# Mutations in an antibody Fv directed at an HNH nuclease domain protein

A helical tyrosine, touched by both antibody chains, marks the site on the target, an HNH nuclease domain-containing protein from Enterobacteriaceae. Every structure and every effect on binding described here is computed, not measured.

Target sequence: MTNIERLERCADIMRRKWIYDPETGLLFSRETKDVLKGSMTNKGHLLVTVREGEFKVTLTYQKACYVYTYGAYDETLYEVHHVNLNKQDNRIKNLRLMPKEQHRLIHKNVRKLIRLGHTQWLQQQVIEASL

Starting Fv: VH: QVQLVQSGAEVKKPGSSVKVSCKASGGSFSIPAYNWVRQAPGQGLEWMGGIIPNQDPINYAQKFQGRVTITADKSTSTAYMELSSLRSEDTAVYYCARGGPGGGGLVSVMDVWGQGTTVTVSS VL: QSVLTQPPSASGTPGQRVTISCSGSSSIIGRNSLNWYQQLPGTAPKLLIYDNSQRPSGVPDRFSGSKSGTSASLAISGLQSEDEADYYCAAYDYRSRRWVFGGGIKLTVL

Structure prediction before any mutation:
């Protein structure tokens, strides 16, 4: 099973078992009606697990939301980016699919501006300009 | 509830361009995708392309690649489709359509349709 | 060539159950949700069925959709004269992010 086929199966399972609200960025269980809270990584990303039978795949919350909405992508080439840099804001308008090298460059530039004492407004302008 | 209102009918000469507008009202413009679908007289529905917010590539049907430009203006909640190098076979009704709450809000559903814009290309 | 294939026409009489077919590849129909659109003469298309079998609010339950393997069906029970229209199957191919429409089928109510 290729990485794309794995994500396609994730999308199918998620759409059958979960509801994504793109305006709040939250995934809900169709069965329990509860929010899927996820678990947090050391770097502040939320994780959710897609499970059906023997199939089990853990995704970042933003990847789950993106794939639910838009479908699978090539994970070797692209990453899902939080436009406002808030790793817990998974509203669809805050998610952008981005080439890995561009994504790395954006984060490098933001870190440089923080070290130089630039305001959050200027950091946001760099993010918006590179999109 | 979302409504899509399109610009009025147009008569064009071969070789010219047409730009059709599609204004959304009564709902969120951030729903995942707007699509343009045309229908020549007596013919079926033909997808031309669509714009998906927060994605760089705009997806066009291969048949129209290079002749169609689809854009959107969030400040006015308006999507646009421009078709260049018009030929008589481009005579059609042009529809905009999008996902909405009636279709689960997915990119895979066109729940809401505009009224259509008739474009006539004649010499 | 259309990736989704529909017969060009079908007919029925009032009160009859009519089934309209749509066929395609497993990569399109098997992998993706299938929708049905109704187009009455002189009007914009209207969503009739989404996600293979789901009815939007306001669509009568005499319309039903199903999907199996490489084919999909729209069934209309209790056929009425106002059901005379063109019917399109369509799918969004998540892999290419492109829409595919069937060629449409003209349903005549005799």

Numbering runs sequentially along each chain and follows no antibody scheme. Binder residues are labelled VH or VL, and the rest belong to the target.

In the starting design, which is the first lead, target Tyr70 lies against VH Ile52, VH Gln55, VH Val107 and VL Tyr94. Around this cluster, VH Asn54 meets Lys93 and Arg96, and salt bridges join VH Asp56 to Arg96 and VL Arg95 to Glu8.

(1) Phenylalanine in place of VH Tyr34, with aspartate in place of VH Pro101, is predicted to be roughly neutral. These positions, in CDR-H1 and CDR-H3 respectively, make no lasting contact with the target before or after mutation. VH Leu106 loses its contact with Tyr68 at little apparent cost, and the starting design remains the current lead.

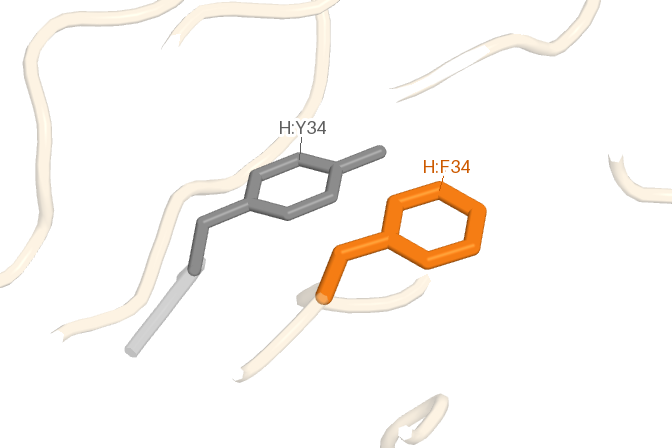
Phenylalanine (orange) in place of VH Tyr34 (gray), with no target residue (blue in other close-ups) near enough to be drawn. Only one of the repeated predictions is pictured each time, with dashes for its possible hydrogen bonds; the text goes by what most predictions agree on, which may be fewer bonds.

(2) A mutant with valine in place of VH Ile52, asparagine in place of VL Tyr94 and glutamine in place of VL Arg97 scores far below the current lead. In the lead, VH Ile52 of CDR-H2 touches Tyr70, VL Tyr94 of CDR-L3 covers Arg15, Tyr70 and Gly71, and VL Arg97 has no stable partner. The mutant cannot be placed reliably on the target, perhaps because two smaller side chains leave Tyr70 poorly covered.

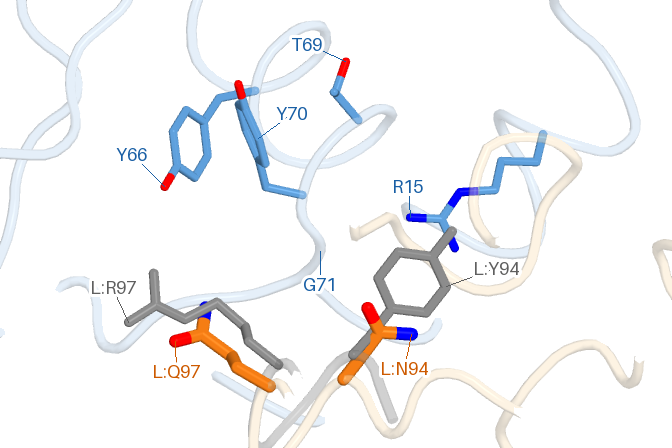
Asparagine in place of VL Tyr94 and glutamine in place of VL Arg97, overlaid on the lead's pose beside target Arg15, Tyr70 and Gly71.

(3) With isoleucine in place of VH Gln55 and methionine in place of VL Tyr94, the Fv is far less likely to bind, by the model. VH Gln55 in CDR-H2 rests on Tyr70 and forms a hydrogen bond to Tyr66 that an isoleucine side chain cannot make. Methionine, meanwhile, lacks the flat ring of VL Tyr94. Either loss could matter, but no dependable complex emerges, and both mutations are dropped.

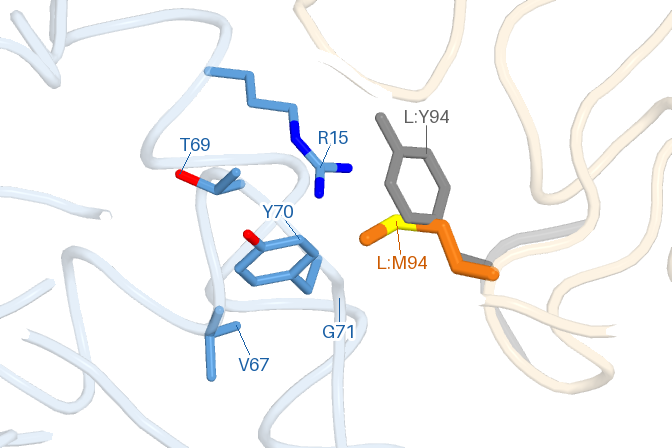
Methionine in place of VL Tyr94, overlaid on the lead's pose near target Arg15, Tyr70 and Gly71.

(4) The mutant with isoleucine in place of both VH Asn54 and VH Leu106 outperforms the current lead in silico by a wide margin. VH Ile54 in CDR-H2 gives up a hydrogen bond to the Lys93 backbone, but packs against Ile92 as well as Lys93 and keeps its own backbone bond to Arg96. A nonpolar side chain plausibly suits Ile92 and the aliphatic stem of Lys93. In CDR-H3, VH Ile106 meets Pro22 and Thr69, whereas leucine met Tyr68. As the Fv shifts, VL Tyr94 leaves Gly71 and VL Arg97 gains hydrogen bonds to the backbone of Tyr70 and Ala72. Neither mutation can be credited alone, and both are carried forward.

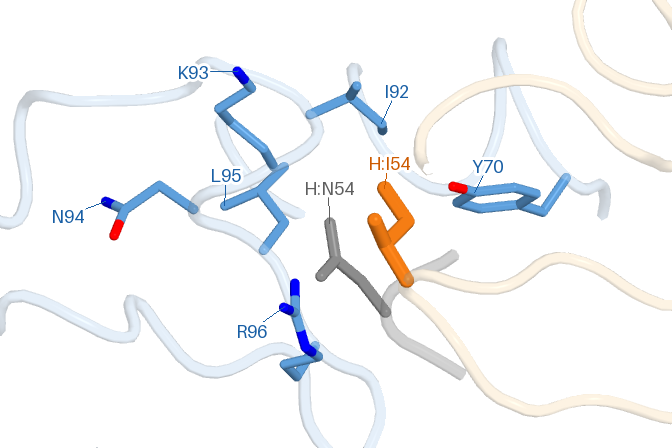
Isoleucine in place of VH Asn54, with target Tyr70, Ile92, Lys93 and Arg96.

(5) Tyrosine in place of VH Ile54, with isoleucine in place of VH Gly103, is predicted to be deleterious. VH Tyr54 retains the contacts with Ile92, Lys93 and Arg96, while VH Ile103 loses the glycine's glancing approach to Tyr20 and Pro22. The Fv moves and VL Tyr94 comes off Tyr70, which suggests that the added bulk disturbs the wider fit. The current lead stays.

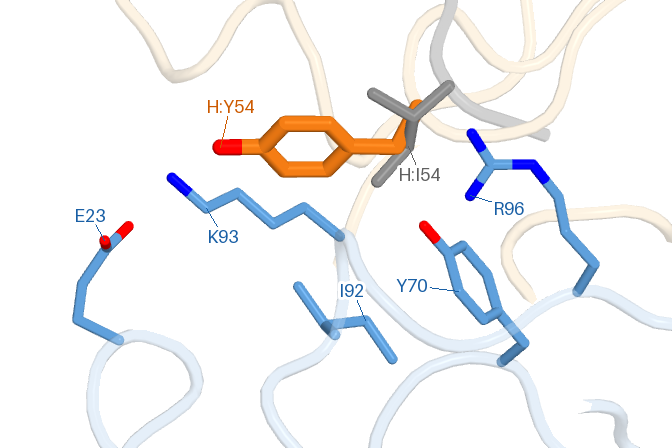
Tyrosine in place of VH Ile54, with target Ile92, Lys93 and Arg96.

(6) Valine in place of VH Gln55, tyrosine in place of VH Gly104 and threonine in place of VL Arg97 give a mutant that underperforms severely in silico. In the current lead, VH Gln55 touches Tyr70 and bonds to the Leu95 backbone, VL Arg97 bonds to the backbone of Tyr70 and Ala72, and VH Gly104 grazes Tyr68. The mutant's placement is uncertain, but valine and threonine probably forfeit those bonds, and tyrosine may crowd CDR-H3.

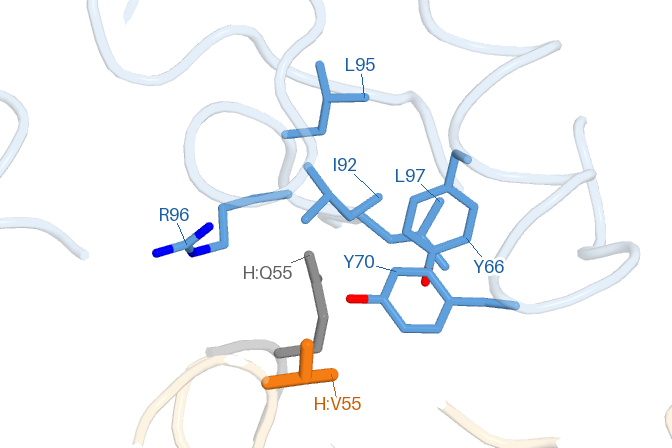
Valine in place of VH Gln55, superposed on the lead's pose with target Tyr66, Tyr70 and Leu95.

(7) An Fv with tyrosine in place of VH Ile31 and glutamate in place of VL Tyr94 is predicted to bind far more weakly than the current lead. VH Ile31 in CDR-H1 lies against Ile92, where a ring may fit poorly. Glutamate could in principle pair with Arg15, but lacks the aromatic surface that VL Tyr94 offers both Arg15 and Tyr70. No trustworthy complex is available to test either idea.

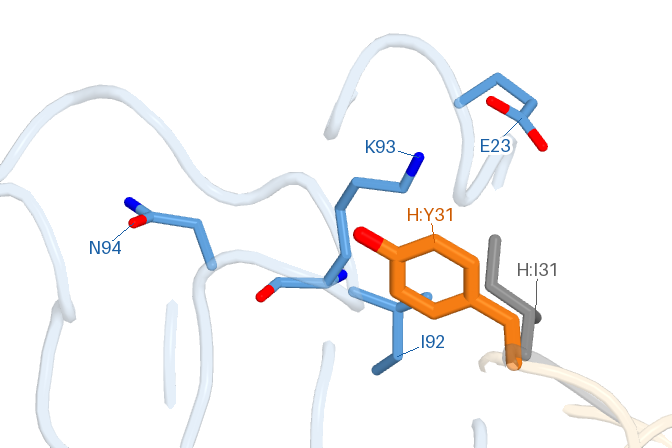
Tyrosine in place of VH Ile31, overlaid on the lead's pose near target Glu23, Ile92 and Lys93.

(8) Lysine in place of VH Ile52, with asparagine in place of VH Ile106, is predicted to be strongly deleterious. In the current lead, the first isoleucine covers Tyr70 and the second Pro22 and Thr69. The mutant finds no well-defined position, possibly because burying a charge and an amide against these largely nonpolar surfaces is costly. Neither mutation is kept.

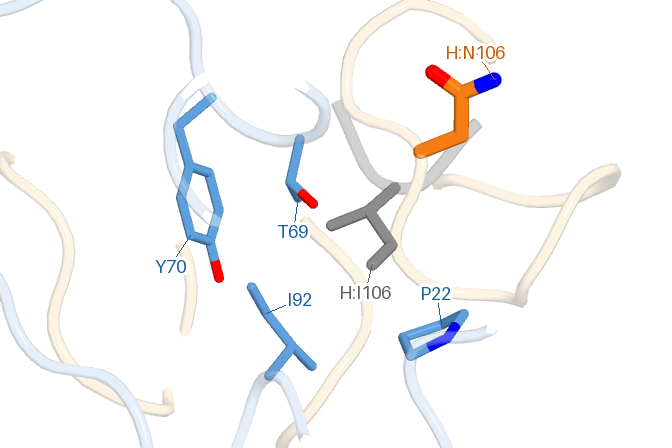
Asparagine in place of VH Ile106, superposed on the lead's pose with target Pro22, Thr69 and Tyr70.

(9) With valine in place of VH Ile52, tryptophan in place of VL Tyr94 and proline in place of VL Arg97, the mutant scores far below the current lead. All three original residues engage Tyr70, and the new contacts cannot be assigned with confidence. Valine has less reach, tryptophan needs more room, and proline cannot donate arginine's hydrogen bonds, so any of them could be responsible.

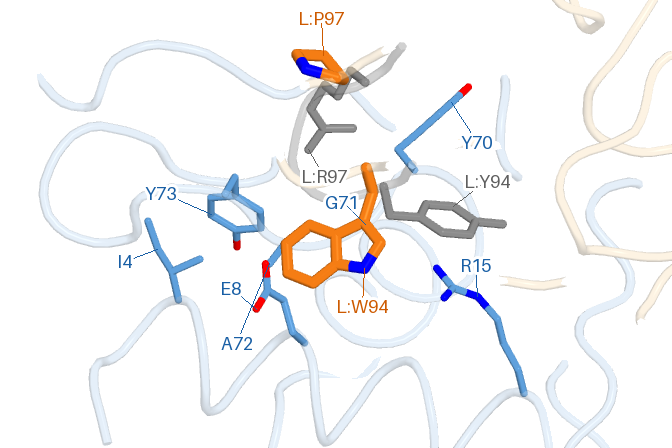
Tryptophan in place of VL Tyr94 and proline in place of VL Arg97, overlaid on the lead's pose with target Arg15, Tyr70 and Ala72.

(10) Methionine in place of both VH Gln55 and VH Ile106 makes the Fv much less likely to bind, by the model. The first mutation removes the amide that bonds to the Leu95 backbone, and the second replaces a branched side chain at Pro22 and Thr69 with a flexible one. No reliable binding mode results, which suggests that hydrophobicity alone is not enough for this pair. The current lead is retained.

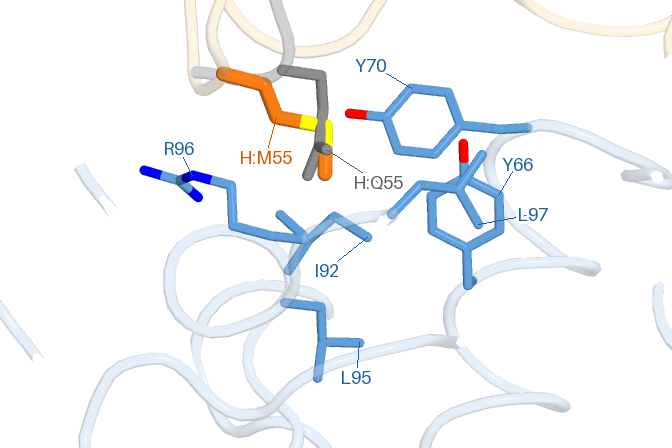
Methionine in place of VH Gln55, with target Tyr66, Tyr70 and Leu95.

(11) A mutant carrying histidine in place of VH Ile31 and threonine in place of VH Ile106 greatly underperforms the current lead in silico. Both mutations add polarity where isoleucine packs, against Ile92 in one case and Pro22 and Thr69 in the other. Threonine keeps the branching but offers less hydrocarbon. Poorer packing is a plausible cause, though the mutant's contacts are unresolved.

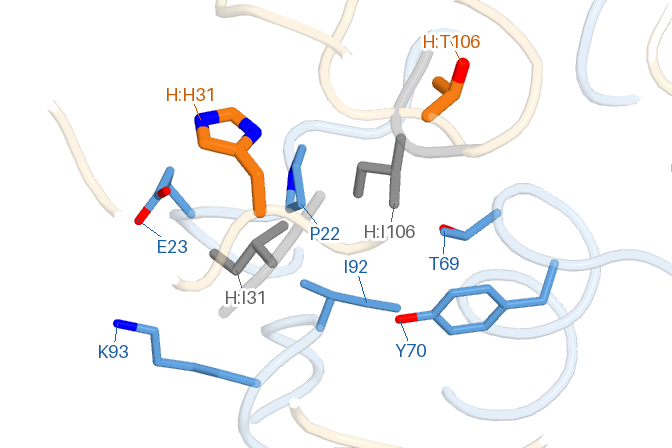
Threonine in place of VH Ile106 and histidine in place of VH Ile31, overlaid on the lead's pose near target Pro22, Thr69 and Ile92.

(12) With aspartate in place of VH Ser30, tyrosine in place of VH Gly102 and valine in place of VL Leu34, the Fv is predicted to bind more tightly than the current lead. VH Asp30 in CDR-H1 forms a salt bridge with Lys93, where the lead's serine has no stable partner. VH Tyr102 only brushes Tyr20 and Pro22, much as glycine brushed Pro22, and VL position 34 stays out of contact. Elsewhere, VH Ile31 gains a contact with Glu23 and VL Tyr94 regains Gly71. The charge pair is a plausible contributor, although it is not tested alone. All three mutations are carried forward.

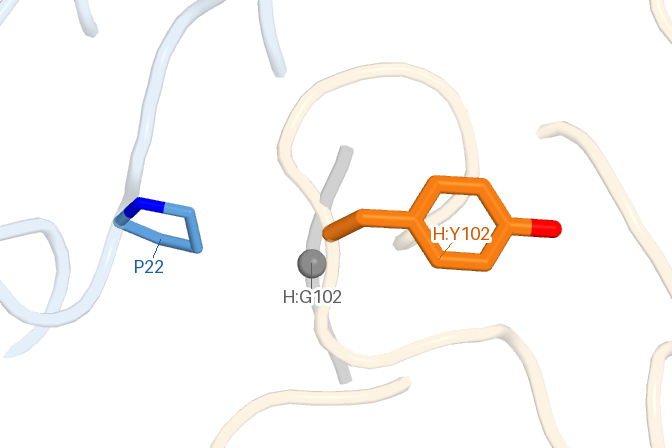
Tyrosine in place of VH Gly102, with target Pro22.

(13) Isoleucine in place of VH Val107, tryptophan in place of VL Arg31 and glutamine in place of VL Arg95 are together predicted to be highly deleterious. Both arginines form salt bridges with Glu8 in the current lead. In the shifted mutant complex, VL Trp31 lies against Thr2 and VL Gln95 meets Leu77 and Tyr78. VH Ile107 still touches Tyr70, but VH Gln55 loses a hydrogen bond to that residue, and VH Ile31 moves from Glu23 and Lys93 to Tyr70. Removing both positive charges may release VL from Glu8. The mutant is set aside.

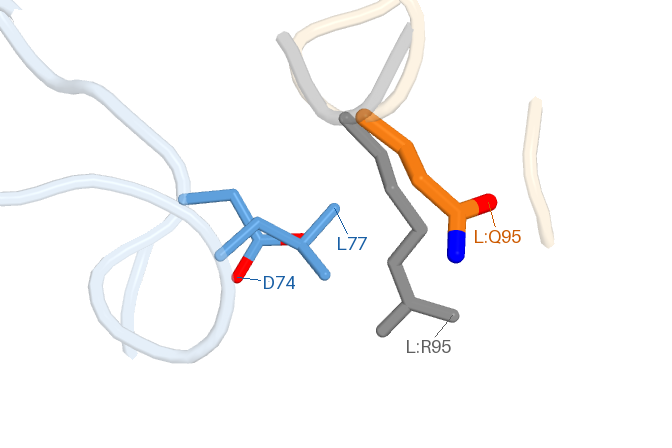
Glutamine in place of VL Arg95, with the lead overlaid on the mutant's pose near target Asp74 and Leu77.

(14) The mutant with glutamine in place of both VH Ile52 and VL Tyr94, and methionine in place of VL Arg97, scores far below the current lead. Two side chains that cover Tyr70 become flexible amides, and methionine cannot reproduce the arginine's bonds to the Tyr70 and Ala72 backbone. The modelled complex is unreliable, so a loosened hold on Tyr70 remains an inference.

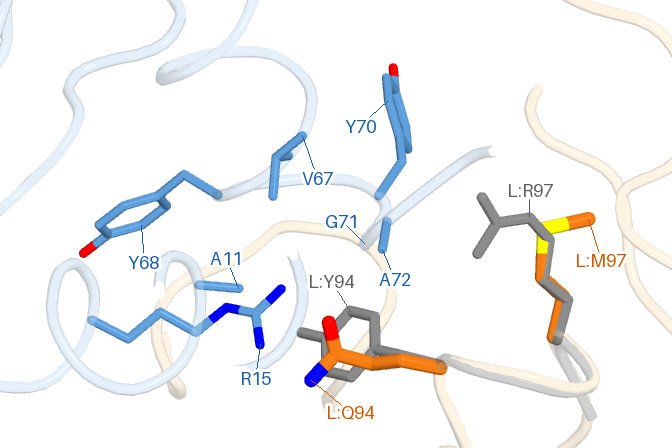
Glutamine in place of VL Tyr94 and methionine in place of VL Arg97, superposed on the lead's pose with target Arg15, Tyr70 and Ala72.

(15) With leucine in place of both VH Ile54 and VH Ile106, and glycine in place of VH Tyr102, the Fv is predicted to bind far more weakly than the current lead. It docks differently, and VH Leu54 keeps Ile92 and Lys93 but loses the backbone bond to Arg96. VH Leu106 holds Thr69 without Pro22, and VH Gly102 makes no lasting contact. Leucine and isoleucine are isomers, so branching next to the backbone may matter, although the loss of tyrosine could also contribute.

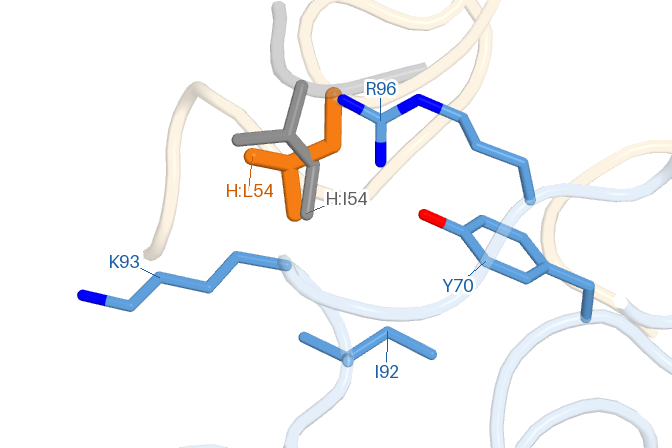
Leucine in place of VH Ile54, with target Tyr70, Ile92, Lys93 and Arg96.

Mutant 12 is the best design overall and scores far above the start, with a moderately confident predicted interface. It carries VH Asp30, VH Ile54, VH Tyr102, VH Ile106 and VL Val34.

Final Fv: VH: QVQLVQSGAEVKKPGSSVKVSCKASGGSFDIPAYNWVRQAPGQGLEWMGGIIPIQDPINYAQKFQGRVTITADKSTSTAYMELSSLRSEDTAVYYCARGGPYGGGIVSVMDVWGQGTTVTVSS VL: QSVLTQPPSASGTPGQRVTISCSGSSSIIGRNSVNWYQQLPGTAPKLLIYDNSQRPSGVPDRFSGSKSGTSASLAISGLQSEDEADYYCAAYDYRSRRWVFGGGIKLTVL

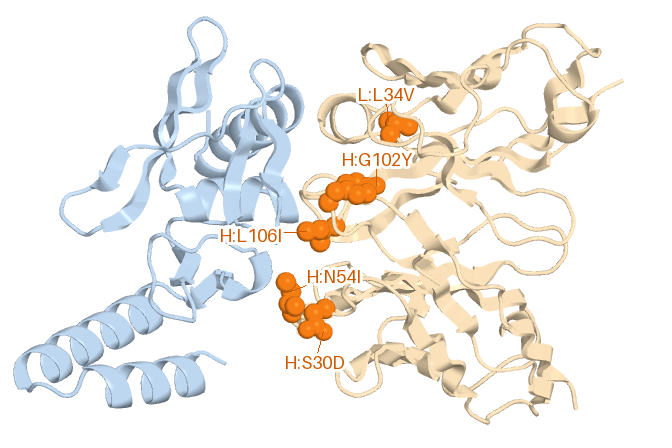
The final complex, with the target pale blue, the binder pale orange and the side chains that differ from the start as orange spheres.

The predictions favor a binder that surrounds Tyr70 with aliphatic side chains at VH 52 and VH 107 and a tyrosine at VL 94. They favor hydrogen bonds from glutamine at VH 55 to Tyr70 and the Leu95 backbone, and from arginine at VL 97 to the Tyr70 and Ala72 backbone. Isoleucine suits the flanking patches, at VH 31 and VH 54 against Ile92 and Lys93, and at VH 106 against Pro22 and Thr69. Complementary charges complete the interface, with aspartate at VH 30 for Lys93 and arginines at VL 31 and VL 95 for Glu8. Because the mutations come in groups, each preference is an inference. On that basis, the predictions disfavor polar or reshaped side chains at the isoleucine positions, nonpolar ones at VH 55, replacement of VL Tyr94 and loss of the three VL arginines at the interface.